# Shaping a minibinder against the monooxygenase YdhR

The target was the bacterial monooxygenase YdhR: MSVILQFDFELPPEVLGDALTASAQDLAKSITQEPGFIAKIWTENLQTGDAGGLYLFEDEASALKYAEMHSVRAVQMGGVNPRFKIYTVNKTLSGITSGDKFTRILAE

The starting design was a helical minibinder of 81 residues: SREERLIERFRRGRRRLPPRTRRALRWLVRFMAVTSGDPEVRRRVEAALDSGDNLPVLAFDAFGSAEQQRRFARVLRALID

Here is the predicted structure of the unmutated complex.
Amino acid sequence: MSVILQFDFELPPEVLGDALTASAQDLAKSITQEPGFIAKIWTENLQTGDAGGLYLFEDEASALKYAEMHSVRAVQMGGVNPRFKIYTVNKTLSGITSGDKFTRILAE
Amino acid sequence: SREERLIERFRRGRRRLPPRTRRALRWLVRFMAVTSGDPEVRRRVEAALDSGDNLPVLAFDAFGSAEQQRRFARVLRALID
């Protein structure tokens, strides 16, 4: 059963945005190769320094294995306070609220 | 290239980063080192992290390929303007 992984950590706010985009190209490519990986929406909060994203994985085991590795890697990269939660999706409620349109922001 | 001209200003001592910007660059250099996928690049770049005002030059030189050096120069550009 596919799951959502919410994974975040903190960076200095000034390294987010264009600087992160320029520096994270190799990381982004490597993430597409992780076992069970389906998709990631990269998120950031320029005021707080929170960085990370919402991932879709094929199953909970794959998501957990990635999250445990990435928690270590996040600290090695200089991030602080890595944290994650894994969710199943309520398909009925998500359908009522047009959950399939969530990614339209990528086309704007 | 623009990137090479930027690094040259730091190499000649004509540009220094404000302390806050240098700290941000240090974070990004560590980030790039960890995510490079090349242990030797990681080792060389991490050795440069405590180089103070020399960080832009030493990190640039520590990256092992022209591609990585261009990416680093773009990161540096993004931090300063």

The site combined a hydrophobic surface, including target Leu11, Pro12, Val15, Leu20, Leu27 and Met77, with the charged target residues Glu14, Asp18, Asp26 and Lys29. Binder helix 2 covered the hydrophobic part, with Phe31 against target Leu20, Ser23, Ala24, Leu27 and Met77. Binder helix 5 ran along the target from Asp18 to Lys29.

All structures here were computed, and every effect on binding was a prediction drawn from the modelled interface, with nothing measured. Each mutant was made from the best design so far, the incumbent, and compared with it.

## Contacts along helices 2 and 5

What Ala78→Lys did was reduce predicted binding. In helix 5, the binder's alanine had rested against target Asp18 and Ala19, and with lysine there the complex could not be modelled confidently. A positive charge near an aspartate might look attractive, but the long side chain probably fitted poorly where a methyl group had sat.

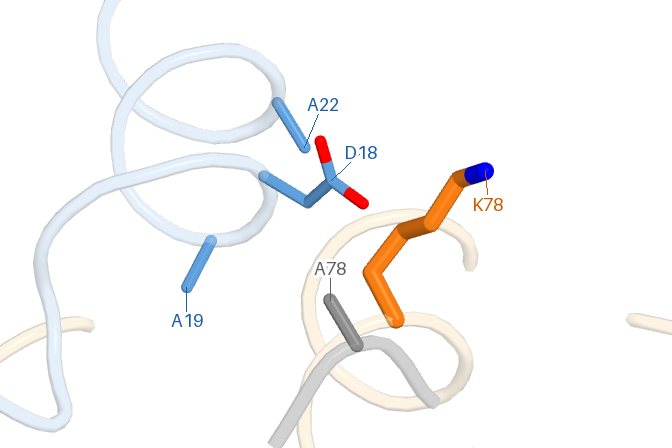
Ala78→Lys, with the old side chain in gray, the new one in orange, and target Asp18, Ala19 and Ala22 in blue. Dashes in these pictures mark polar contacts in a single prediction; the description keeps to bonds found in a majority of the models.

The binder bearing Ala24→Asn was predicted to stick to the target about as well as the incumbent. This helix 2 position exchanged a contact with target Glu14 for one with Val15. The small amide apparently offered no net advantage, and the alanine stayed.

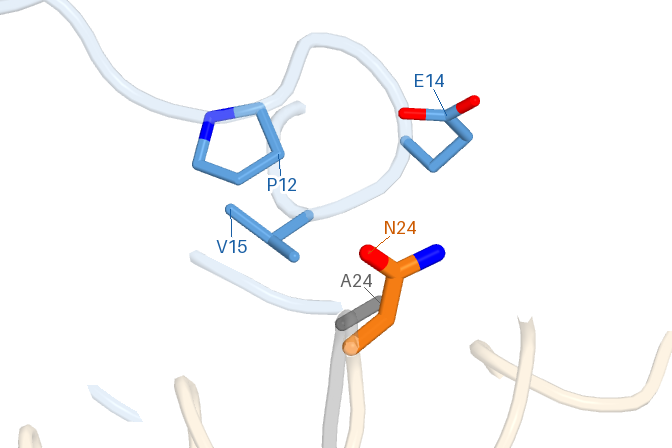
Ala24→Asn beside target Pro12, Glu14 and Val15.

For Arg30→His/Phe31→Leu/Thr35→Leu/Val75→His, the predicted call was reduced binding. In binder helix 2, Arg30 had only grazed target Gln76, Met77 and Gly78, whereas Phe31 had covered the hydrophobic centre and Thr35 had met target Leu27 and Met77. In helix 5, Val75 had lain against target Ala22 and Ser23. The mutant had no reliable placement on the target. Losing the aromatic ring was a plausible cause, but the substitutions could not be judged separately, and none was kept.

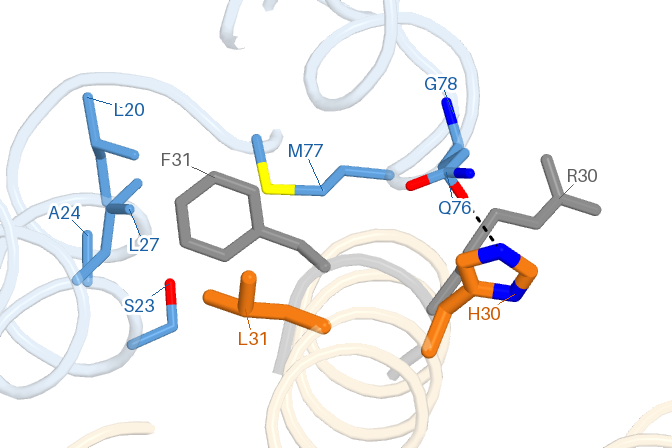
Phe31→Leu and Arg30→His with target Leu20, Ser23, Ala24, Leu27, Gln76, Met77 and Gly78.

The Arg71→Asn mutant engaged the target far more strongly in the model than the incumbent did, and replaced it. The helix 5 arginine had formed a salt bridge with target Asp26, but had also held its positive charge close to target Lys29. Asparagine settled against target Gln25 instead. Meanwhile binder Glu67 gained a salt bridge with Lys29, and binder Gln68 a hydrogen bond to Asp26. The shorter, neutral side chain probably relieved repulsion and let its neighbours reach those charges. An existing salt bridge can thus be worth giving up.

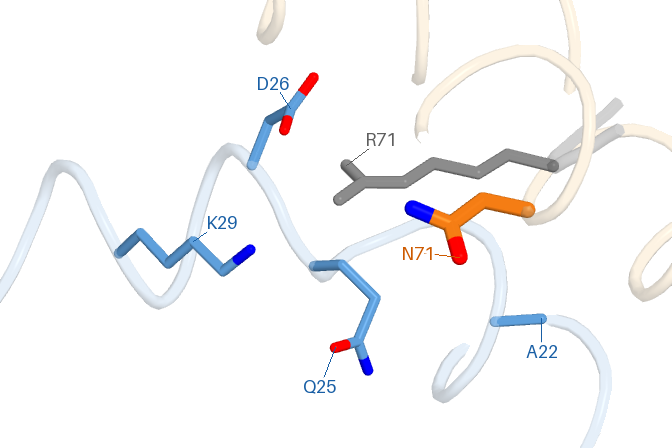
Arg71→Asn among target Ala22, Gln25, Asp26 and Lys29.

What Arg22→Leu/Val34→Gln/Asp61→Glu/Asn71→Gln did, in effect, was leave predicted binding as it was. Binder positions 22 and 61, in helices 2 and 4, had no lasting target contact before or after. Gln34 only brushed target Gln76 and Met77, where valine had sat closely, and Gln71 hydrogen-bonded to the backbone of target Ala22. Binder Arg20 gained packing and a salt bridge with target Glu14. Binder Trp27 gained a hydrogen bond to the backbone of target Met77 but lost its packing against Pro12 and Gly78, while binder Phe31 lost target Leu20. Gains and losses may have cancelled, and the incumbent stayed.

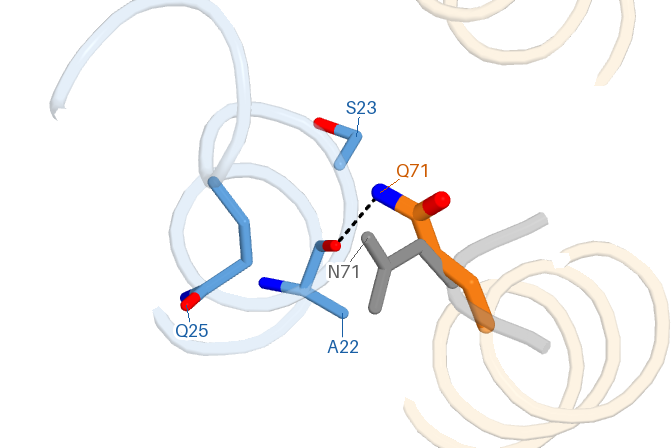
Asn71→Gln with target Ala22, Ser23 and Gln25.

The binder bearing Thr35→Ile was predicted to hold the target far less well than the incumbent. Threonine, at the end of helix 2, had nestled against target Leu27 and Met77, and the mutant yielded no trustworthy bound structure. Although those neighbours were hydrophobic, the position seemed to need threonine's smaller size or its hydroxyl group.

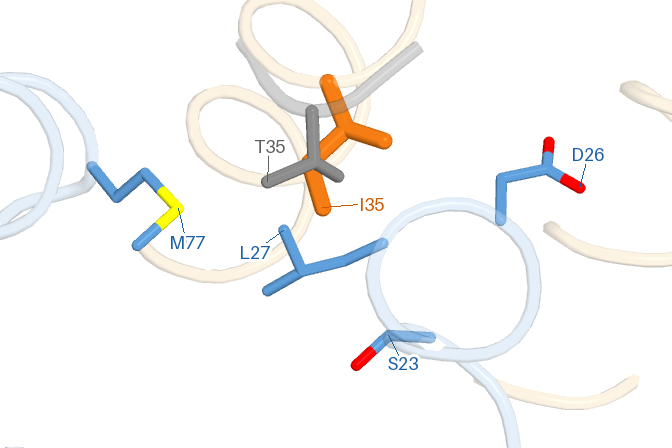
Thr35→Ile with target Ser23, Asp26, Leu27 and Met77.

Next came Glu67→Ala, and the predicted call was essentially no change in binding. Helix 5 lost its salt bridge with target Lys29, while binder Arg20 gained one with target Glu14. Either the exposed ion pair was worth little or the new one compensated for it. Glu67 was retained.

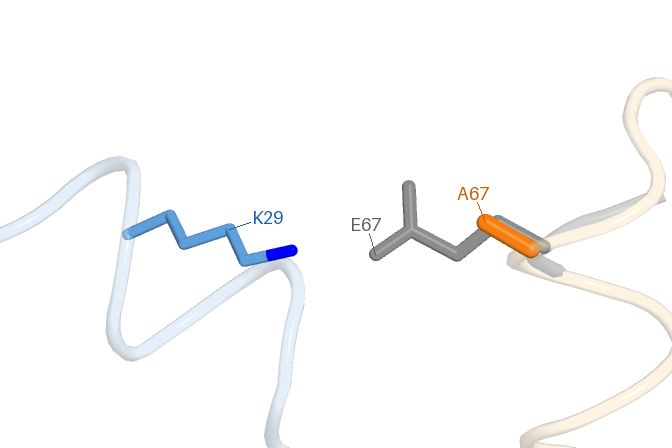
Glu67→Ala opposite target Lys29.

## Helix 4, behind the binding face

The Leu55→Pro mutant was computed to engage the target less strongly than the incumbent did. Neither residue at this binder position made a steady contact with the target. Proline lacks a backbone amide hydrogen and restricts backbone geometry, so it may have disturbed helix 4 and the support it gave the binding face.

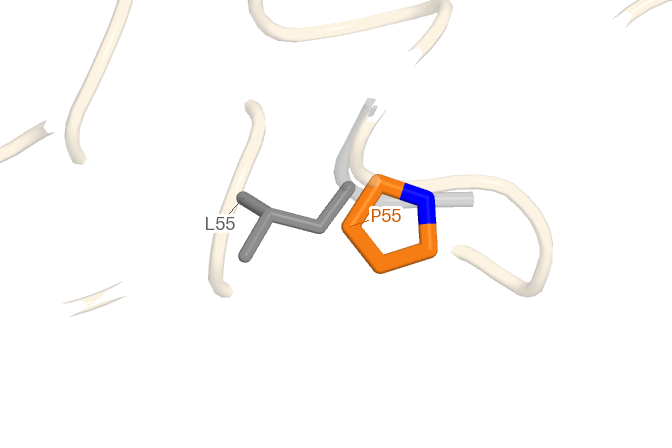
Leu55→Pro, with no target residue near enough to draw.

What Phe60→Tyr did was boost predicted binding, and this mutant became the incumbent. Neither ring touched the target consistently, and binder Val34 even loosened from target Gln76 and Met77. The contacts did not explain the gain.

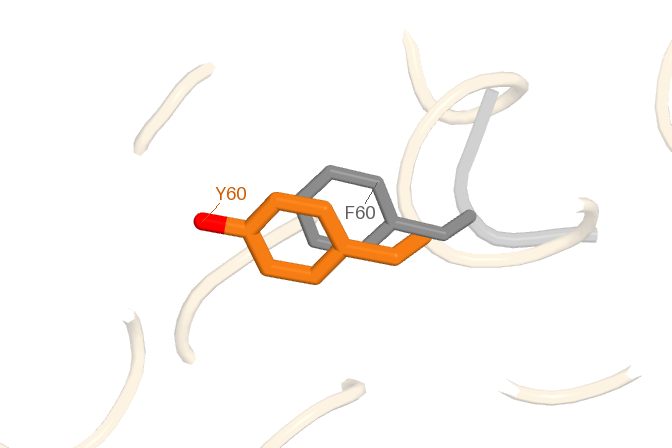
Phe60→Tyr, with no target residue within drawing distance.

## The rims around target Asp26 and Gln76

The binder bearing Glu67→His was expected to stick far worse than the incumbent. Histidine exchanged the salt bridge with target Lys29 for a hydrogen bond to target Asp26. Binder Gln68 lost its own bond to Asp26, although binder Val34 regained target Gln76 and Met77. Since alanine had been tolerated at position 67, the missing salt bridge was unlikely to be the whole cause. Histidine more plausibly displaced Gln68 from a better interaction.

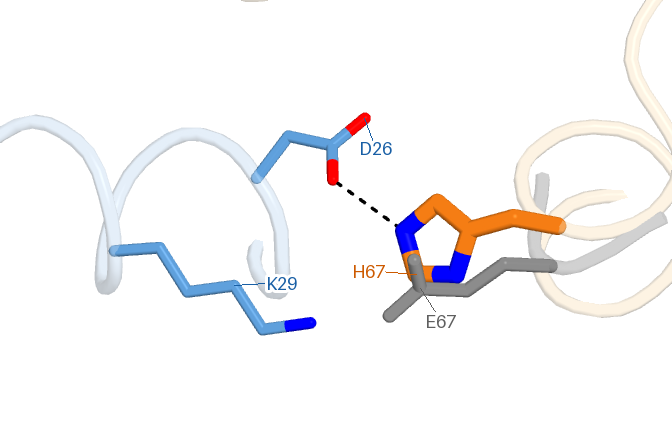
Glu67→His with target Asp26 and Lys29.

For Val34→Pro, the predicted call was a large loss of binding. The binder's valine had only skimmed target Gln76 and Met77 in the incumbent, yet the mutant could not be placed with confidence. With so little contact to lose, the likely cause was proline distorting helix 2 between Phe31 and Thr35.

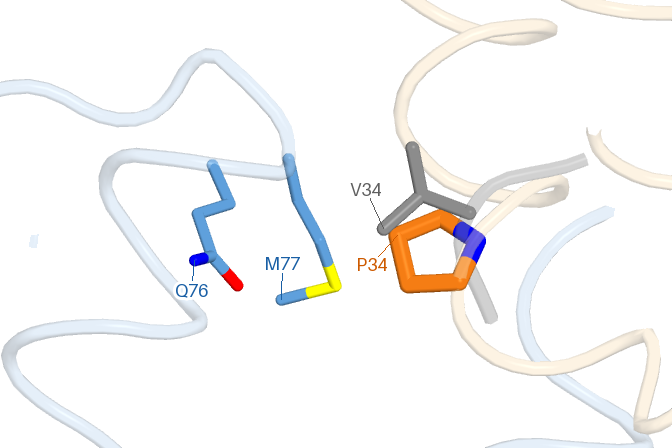
Val34→Pro beside target Gln76 and Met77.

The Asn71→Phe mutant engaged the target far less strongly than the incumbent, according to the prediction. The binder's asparagine had leaned on target Gln25, and with phenylalanine the bound arrangement became uncertain. This polar rim appeared to suit a neutral amide better than either a bulky ring or the original arginine.

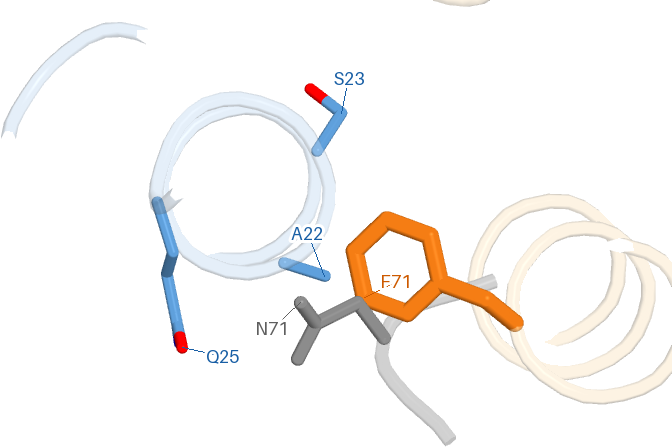
Asn71→Phe with target Ala22, Ser23 and Gln25.

What Ser36→Glu did was sharply reduce predicted binding. The serine, in the binder loop after helix 2, had made only glancing contact with target Asp26. Glutamate brought a negative charge close to that aspartate, making repulsion the likely explanation. Binder Leu28 also lost target Ala19, and the return of binder Val34 to target Gln76 and Met77 did not rescue the mutant.

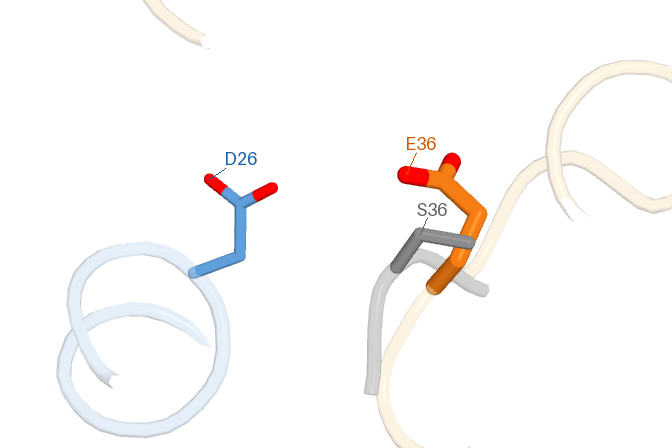
Ser36→Glu near target Asp26.

The binder bearing Arg74→Asp was predicted to stick better than the incumbent, and was carried forward. Both side chains at this helix 5 position lay at the very edge of contact with target Ala22, while over in helix 2, Val34 closed against target Gln76 and Met77 again. The charge reversal may have acted indirectly, but the contacts gave no clear reason, since the same Val34 contacts had also returned in poorer mutants.

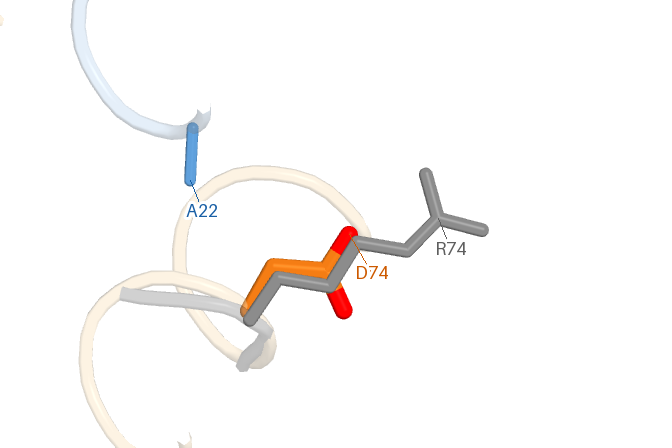
Arg74→Asp near target Ala22.

## Helix 2 and the target's loops

For Ala24→Phe/Trp27→Phe/Leu58→Ala/Asp61→Glu, the predicted call was enhanced binding, and all four entered the incumbent. Binder Phe24 spread over target Pro12, Glu14 and Val15, where alanine had scarcely reached the surface. Binder Phe27 kept tryptophan's packing against target Leu11, Pro12, Val15 and Gly78, but lost its hydrogen bond to the Gly78 backbone. Positions 58 and 61 in helix 4 remained without steady target contact. Binder Arg20 gained a salt bridge with target Glu14, and binder Leu28 reached target Ser23. Fuller coverage around target Pro12 was a reasonable explanation, though no single substitution could be credited.

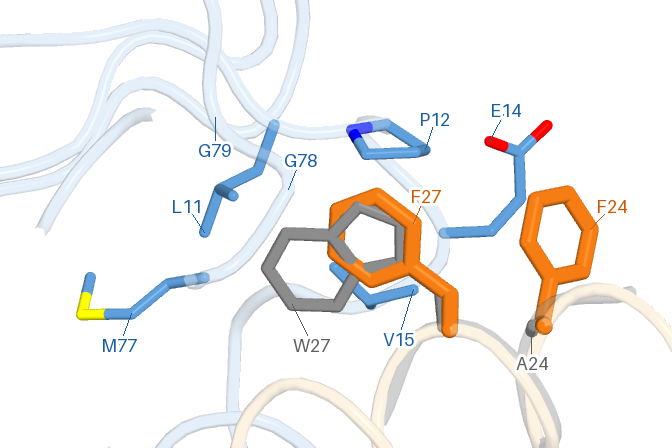
Trp27→Phe and Ala24→Phe with target Leu11, Pro12, Glu14, Val15, Met77, Gly78 and Gly79.

The Val34→Trp mutant engaged the target much more weakly in the model than the incumbent did. Tryptophan kept contact with target Gln76 but lost Met77. Farther away, binder Leu28 left target Ala19, and binder Gln68 lost its hydrogen bond to target Asp26. Losses on both helices suggested that the large ring had shifted how the binder sat.

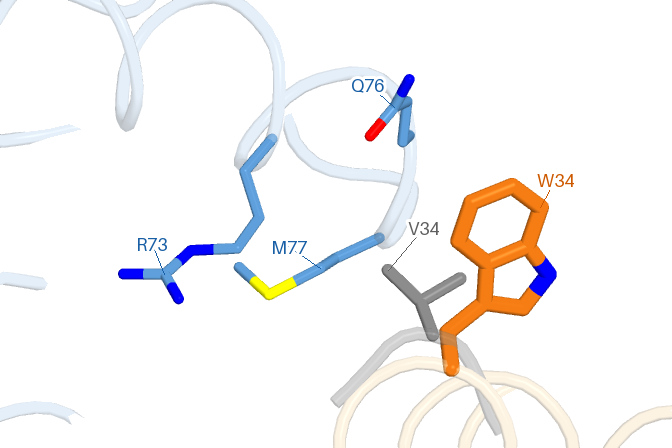
Val34→Trp with target Arg73, Gln76 and Met77.

What Phe24→Gln/Phe27→Val/Arg30→Thr/Thr35→Met did was greatly reduce predicted binding. Binder Gln24 kept target Glu14 and Val15 but lost Pro12, binder Val27 retained only Pro12, and binder Thr30 just grazed target Gln76. Binder Met35 added target Asp26 and Arg73 to the Leu27 and Met77 contacts, and binder Leu79 reached target Ala19. These extra contacts did not make a better design. Removing the aromatic rings, enlarging position 35, or both could have been responsible.

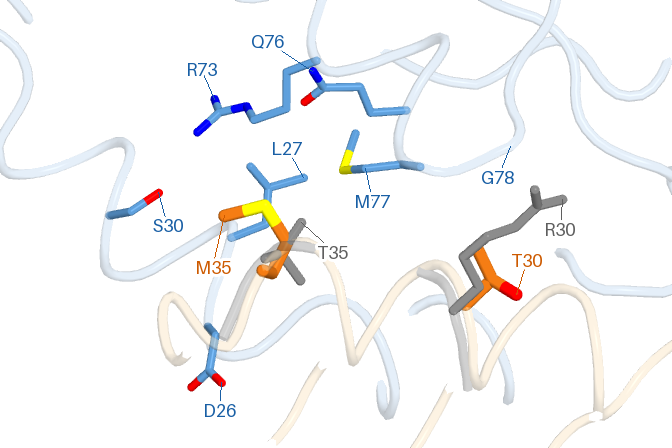
Thr35→Met and Arg30→Thr with target Asp26, Leu27, Ser30, Arg73, Gln76, Met77 and Gly78.

## The interface as a whole

The best design carried Ala24→Phe/Trp27→Phe/Leu58→Ala/Phe60→Tyr/Asp61→Glu/Arg71→Asn/Arg74→Asp. Its modelled interface was confident, and it was predicted to bind far better than the starting design.

Its sequence was: SREERLIERFRRGRRRLPPRTRRFLRFLVRFMAVTSGDPEVRRRVEAALDSGDNLPVAAYEAFGSAEQQRNFADVLRALID

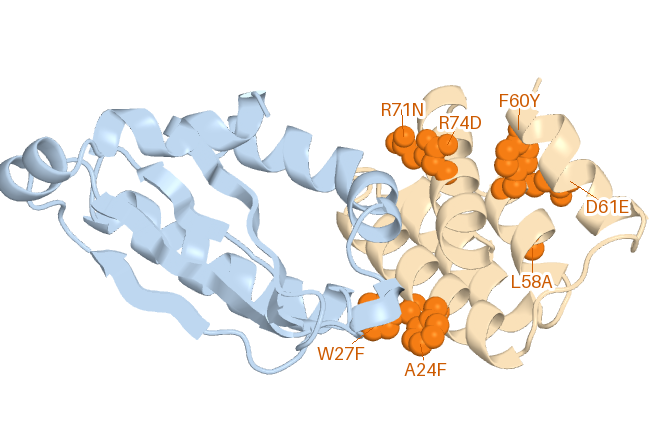
The final complex, with the target in pale blue, the binder in pale orange, and the side chains that differ from the start as orange spheres.

On binder helix 2, the predictions favored a hydrophobic face: Phe24 and Phe27 over target Pro12 and Val15, Leu28 and Met32 alongside, and Phe31 spanning target Leu20, Leu27 and Met77. Compact Val34 and Thr35 suited the surface around target Met77, and at the other end binder Arg20 paired with target Glu14.

On helix 5, they favored a neutral amide at position 71, with asparagine giving the largest gain, and Gln68 free to hydrogen-bond to target Asp26. Small Val75 and Ala78 lay against the target helix, whereas the salt bridge from binder Glu67 appeared dispensable. Binder Tyr60 and Asp74 were preferred for reasons the contacts did not reveal.

The predictions disfavored proline at binder positions 34 and 55, large rings at 34 and 71, a bigger hydrophobic side chain at 35, histidine at 67 and lysine at 78. They also argued against placing a negative charge beside target Asp26 or a positive one beside target Lys29.